The target is the pyocin activator protein PrtN from Xanthomonadales, possibly one domain of it: MGSKSLEQRLLDSLLSNWGYVMGSAGLRQALGFSSQAALRVAIATRRVPFQVFPIEGRKGPFALTHDVADWLASRGAPPEDEKLPPRRNRARQKST

The starting antibody Fv, numbered sequentially along each chain, is: VH: EVQLQESGPSLVKPSQTLSLTCSVTGDSVARARWSWIRKFPGNKLEYMGYIDYSGSTYYHPSLKSRISITRDTSKNQYYLQLNSVTTEDTATYYCASSLGAVWGAGTTVTVSS VL: DIVLTQSPATLSVTPGDSVSLSCRASQSIDSSLHWYQQKSHESPRLLIKYASISMSGIPSRFSGSGSGTDFTLSINSVETEDFGMYFCQQTYYYPTTFGGGTKLEIK

In silico complex, binder last:
């Protein structure tokens, strides 16, 4: 078998952690926002680089995991260079 | 909007070095991954390689001994250098954003005596 | 290297026909297959990424399907502007590779 591409390794990791649709916790971590409020402002002002959409009956913005992976691959490694949180675990708060 | 434009010679002699420039507008060369792709006569496409935000490169294995991709972030440009060309390197050369969302117009390079 | 085999090599149709273009991978690439259109004297244009995700601004008559090794680009009711070359590309394995293309031409 050949070596997986960087694009595919990023996609596989995001899919394992978040599934096919990423909610606000995953989006905040992937885009490197310090708070949910900052993420909401960025979405409202169309500063998010990919399509974000609502899901009826659920809170928060959503995006396709493939779109997030494409953005990360186009910009290199994930913003924080730390391991992604485990599946079902939201973004981890960092201490000073 | 992101735009890419190739520039360089249209004719190169065998054994010489092919040098091309991609000028990028609407995004920063320093903050993304940028690729070179070529299309041979007969419509065969080959992904040549990329340079990423950190300046790290990936090259197609068949080219790794002859290819160099570099950048100048102050000019917002990145470059292809292909050494020791032969007539088999005759192709249309494209610069492209990561994953092929945006392509330059392409530049045709002929390798001939 | 992953070989992508596109068929047919040439597809001659009348505007209004619906067509399907095939791309077959030499081994599984999950859904990491992308479709490009290239018209004469133009650069390639990304139509569909990851087998079935349409890029912004692509007409709804274009759709993609498949996973694993067998992939299809469908064009419902071909328009005169659709004639040209179509290429598939896989990004699962290095080196990333393209198919040989299908020429869609007017009958």

All structures and outcomes here come from computation, not experiment.

What happens if the starting design, the first parent, takes heavy-chain R to Q at position 31, light-chain T to S at 91 and light-chain Y to M at 93?

Prediction: This candidate is a better predicted binder and becomes the parent. S91 still hydrogen-bonds through its backbone to target S5, and M93 still covers target G2 and S3. Q31 only grazes target R75, but removing a positive charge beside it may outweigh the hydrogen bonds lost here and at light-chain Y94.

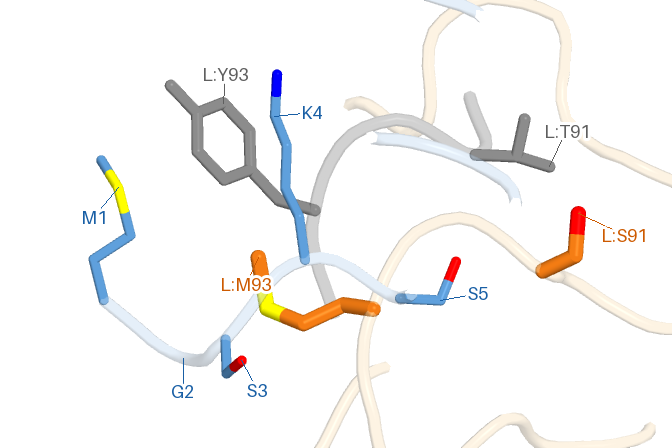
Light-chain edits at 91 and 93 near target G2 to S5, with old side chains gray, new ones orange and the target blue. Throughout, dashed lines are the polar contacts of just the one model drawn; the text goes by what most predictions agree on, which may be fewer bonds.

How do heavy-chain S to R at position 98 and light-chain M to T at 93 fare?

Prediction: They are predicted to weaken binding. R98 gains a salt bridge with target E7, but heavy-chain L99 loses contact with E7, and the shorter T93 no longer reaches target G2. Lost packing may cost more than the charge pair returns.

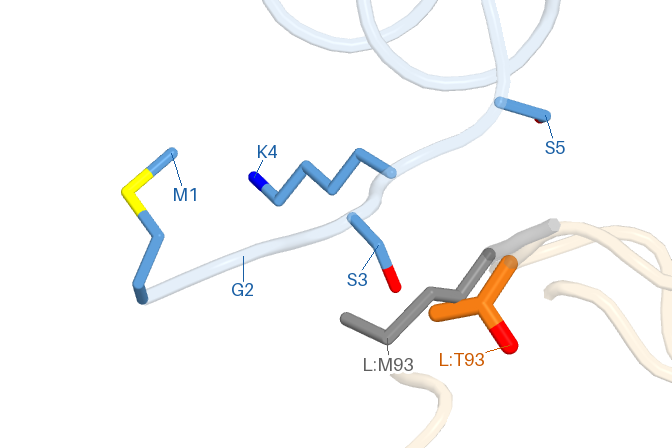
Light-chain M to T at 93, near target G2 and S3.

What about heavy-chain S to N at position 28 with light-chain Y to I at 50?

Prediction: The result is a large predicted loss. Position 28 has no steady contact either way. Y50 lies against target L11, H66 and D70 and hydrogen-bonds to D70, whereas I50 merely brushes D70, so losing the ring and hydroxyl is the likely cause.

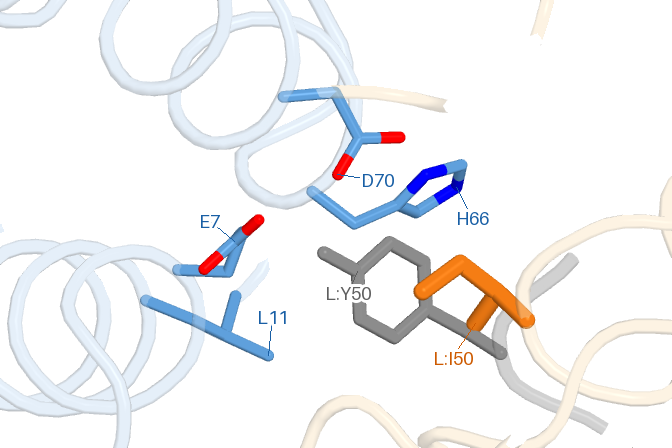
Light-chain Y to I at 50, near target L11, H66 and D70.

What follows from heavy-chain Y to I at position 53, light-chain D to G at 30 and light-chain S to D at 91?

Prediction: This candidate is predicted to bind far worse. I53 keeps contact with target R75 but not G76. G30 removes a like charge near target D12, while D91 introduces one near target E7, plausibly a more costly place for repulsion.

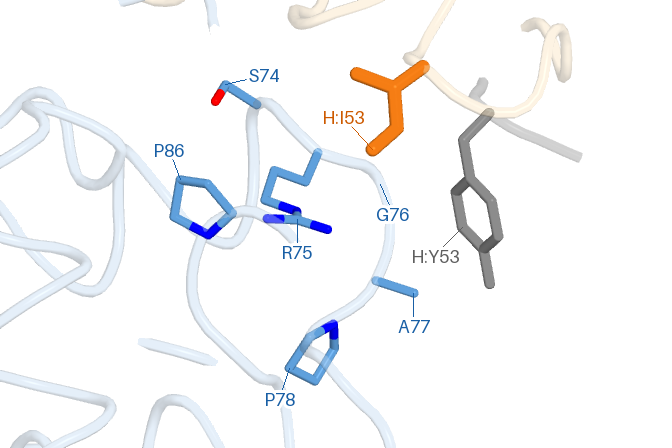
Heavy-chain Y to I at 53, near target R75 and G76.

How does a candidate fare with heavy-chain Y to P at position 53, light-chain S to Y at 32 and light-chain Y to W at 92?

Prediction: Predicted binding is about level, and the parent stays. Y32 trades a hydrogen bond to target Q8 for packing against Q8 and L11 and a bond to D12. W92 holds target S5 and Q8 but releases K4, and P53 touches only target R75. Gains and losses may cancel.

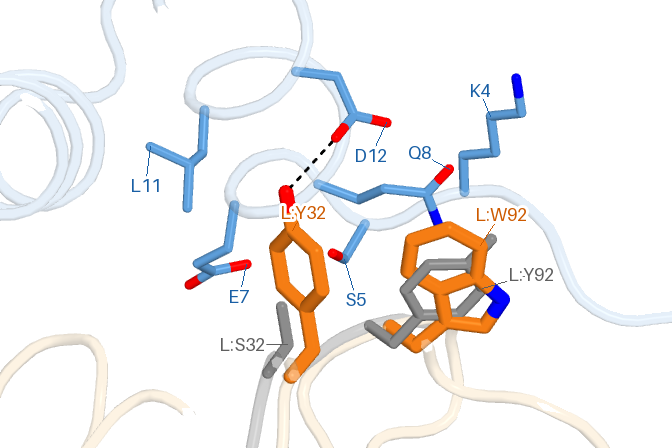
Light-chain edits at 32 and 92, near target K4, Q8, L11 and D12.

What do heavy-chain Y to T at position 53 and light-chain Y to V at 94 do?

Prediction: The pair is predicted to be helpful and is carried forward. T53 keeps target R75 and drops G76. V94 retains the backbone pairing with target S3 and contact with S5, but loses a hydrogen bond to L6. The contacts do not explain the gain, though both rings appear dispensable.

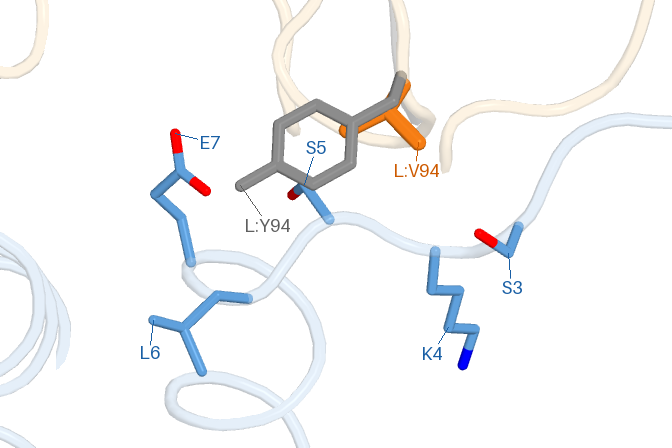
Light-chain Y to V at 94, near target S3 to E7.

What comes of heavy-chain G to S at position 55, light-chain K to V at 49 and light-chain Y to R at 92?

Prediction: This is a far poorer predicted binder, and its placement is uncertain. In the parent, G55 makes no steady contact, K49 forms salt bridges with target D67 and D70, and Y92 rests on target K4 and Q8. V49 cannot pair with those acids, and R92 might repel K4.

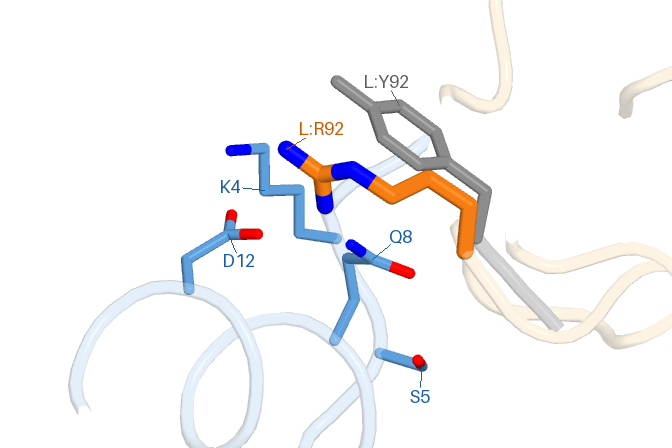
Light-chain Y to R at 92, overlaid on the parent's pose near target K4 and Q8.

What if heavy-chain S to R at position 98 comes with heavy-chain L to W at 99 and light-chain S to T at 91?

Prediction: The edits are predicted to be harmful. R98 and T91 keep the contacts with target S74 and S5, respectively, and W99 adds a hydrogen bond to target D70. These contacts do not account for the loss, although the bulkier heavy-chain loop may be crowded.

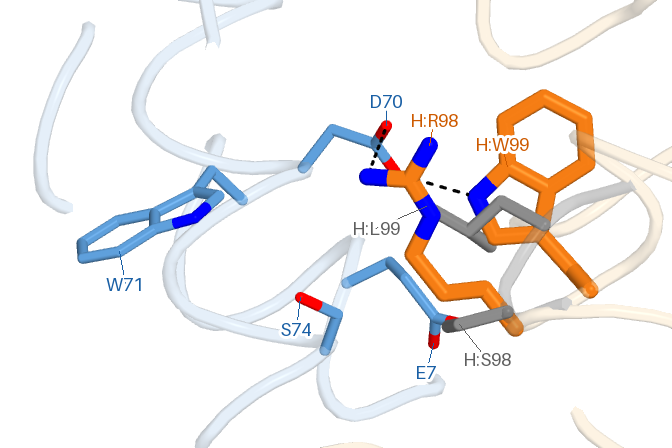
Heavy-chain edits at 98 and 99 near target E7, D70 and S74, with the parent overlaid on the new pose.

How do heavy-chain T to R at position 53, heavy-chain S to D at 54 and light-chain Y to F at 92 compare?

Prediction: They are predicted to be harmless but bring no clear gain, so the parent stays. R53 adds a hydrogen bond to the backbone of target R75, and position 54 remains out of contact. F92 reproduces the contacts of Y92, suggesting that the hydroxyl is unnecessary.

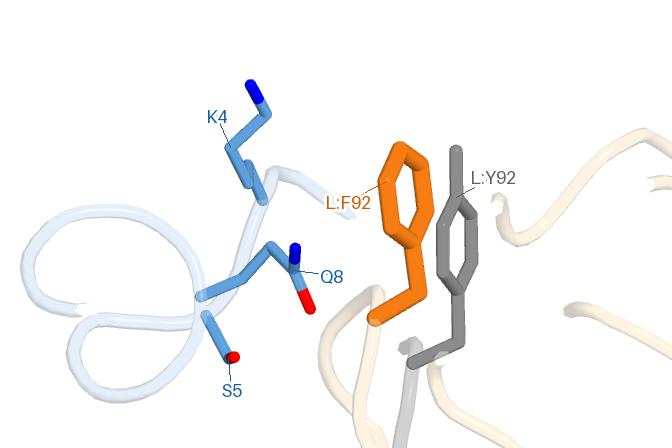
Light-chain Y to F at 92, near target K4, S5 and Q8.

What is the effect of heavy-chain D to Y at position 27, heavy-chain T to V at 53 and light-chain Y to D at 92?

Prediction: Binding is predicted to weaken sharply, and no reliable pose emerges. V53 is close to T53 in size. Likelier causes are losing the D27 salt bridge with target R75 and the ring against target K4 and Q8.

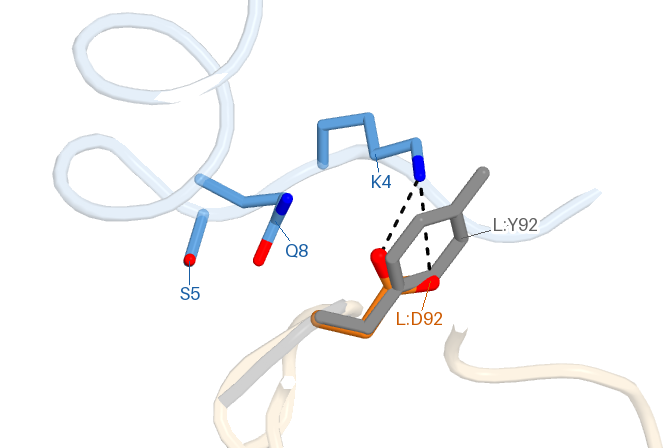
Light-chain Y to D at 92, near target K4, S5 and Q8.

What about heavy-chain Q to L at position 31, heavy-chain S to F at 54 and light-chain Y to M at 92?

Prediction: This candidate is a poorer predicted binder. L31 keeps the backbone hydrogen bond that Q31 now makes to target R75, and F54 finds no steady partner. M92 holds target S5 and Q8 but loses K4, perhaps fitting less well than a flat ring.

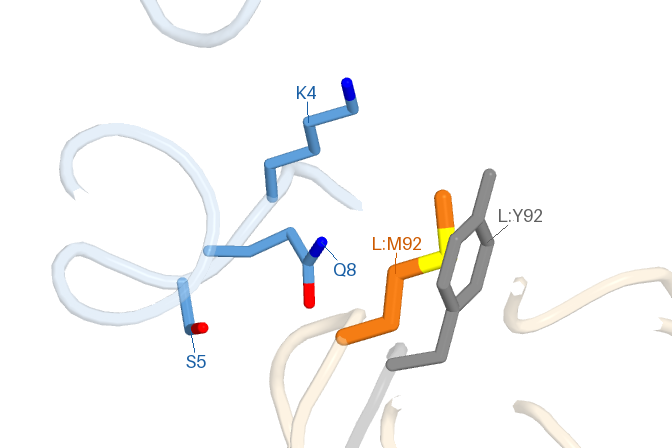
Light-chain Y to M at 92, near target K4, S5 and Q8.

How do the heavy-chain edits R to Q at position 33, G to S at 55 and T to I at 57 fare?

Prediction: Together they give a predicted loss. Positions 55 and 57 stay clear of the target. Q33 preserves the backbone pairing and packing with target S74, but being neutral it forfeits the salt bridge with target E7, the probable cause.

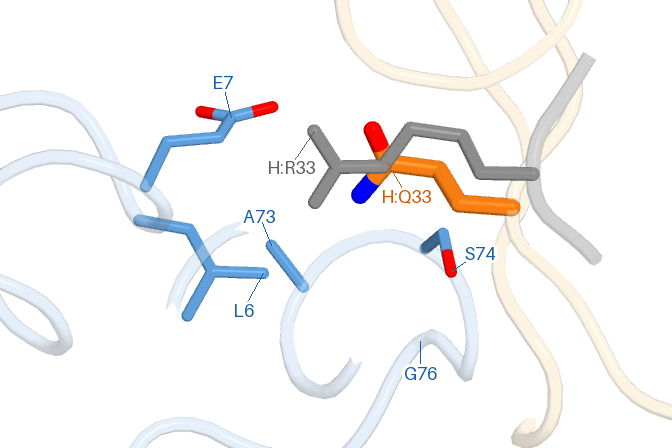
Heavy-chain R to Q at 33, near target E7 and S74.

What happens with heavy-chain S to W at position 54, light-chain Y to S at 50 and light-chain Y to T at 92?

Prediction: The candidate is predicted to bind much worse. W54 only skims target G76, A77 and P79, and T92 gains a hydrogen bond to target Q8 but loses K4. S50 gives up target L11 and D70 and scarcely reaches H66, again pointing to a need for Y50.

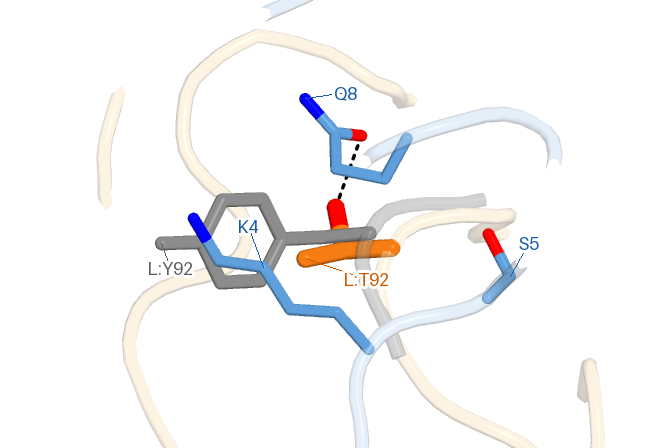
Light-chain Y to T at 92, near target K4, S5 and Q8.

What results from heavy-chain L to N at position 99, heavy-chain G to L at 100 and light-chain I to V at 53?

Prediction: This is a predicted gain and becomes the parent. N99 loses the packing against target E7 and D70, position 100 stays out of contact, and V53 keeps target H66 but not L64. Heavy-chain R33 gains target A73, while light-chain K49 trades its salt bridge with target D70 for contact with H66. These shifts offer no clear explanation.

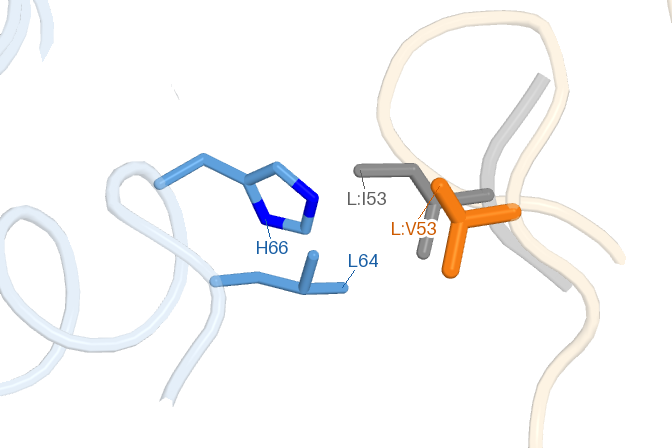
Light-chain I to V at 53, near target L64 and H66.

What do heavy-chain Q to S at position 31, light-chain M to Y at 93 and light-chain V to R at 94 do?

Prediction: Predicted binding is essentially unchanged, and the parent stays. Y93 covers target G2 and S3 as M93 does. R94 loses packing against target S3 and S5, but the backbone bonds from S31 to target R75 and R94 to target S3 persist, which may explain the tolerance.

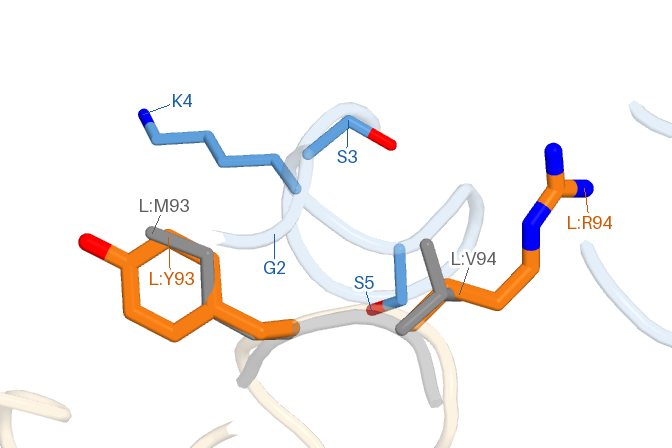
Light-chain edits at 93 and 94, near target G2 to S5.

The best design carries heavy-chain Q31, T53, N99 and L100 and light-chain V53, S91, M93 and V94. It has a confidently modelled interface and is predicted to bind far better than the start: VH: EVQLQESGPSLVKPSQTLSLTCSVTGDSVAQARWSWIRKFPGNKLEYMGYIDTSGSTYYHPSLKSRISITRDTSKNQYYLQLNSVTTEDTATYYCASSNLAVWGAGTTVTVSS VL: DIVLTQSPATLSVTPGDSVSLSCRASQSIDSSLHWYQQKSHESPRLLIKYASVSMSGIPSRFSGSGSGTDFTLSINSVETEDFGMYFCQQSYMVPTTFGGGTKLEIK

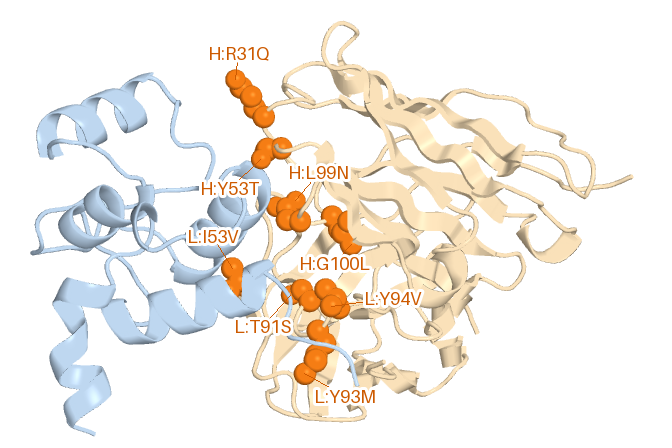
The final complex, with the target pale blue, the binder pale orange and changed side chains as orange spheres.

Because edits come in groups, each position's role is an inference. The predictions favor complementary charges: heavy-chain D27 for target R75, heavy-chain R33 for target E7, and light-chain K49 for target D67. They also favor light-chain Y50, with its ring against target L11 and H66 and its hydroxyl available to D70, and an aromatic at light-chain 92 against target Q8.

Light-chain 91 to 94 hold target S3 and S5 largely through backbone hydrogen bonds, and positions 93 and 94 accept varied side chains, as does heavy-chain 53. The predictions favor a neutral residue at heavy-chain 31 and small, neutral ones at heavy-chain 98 and light-chain 91. They argue against R at heavy-chain 98, an acid at light-chain 91, and removing the ring at light-chain 50 or 92.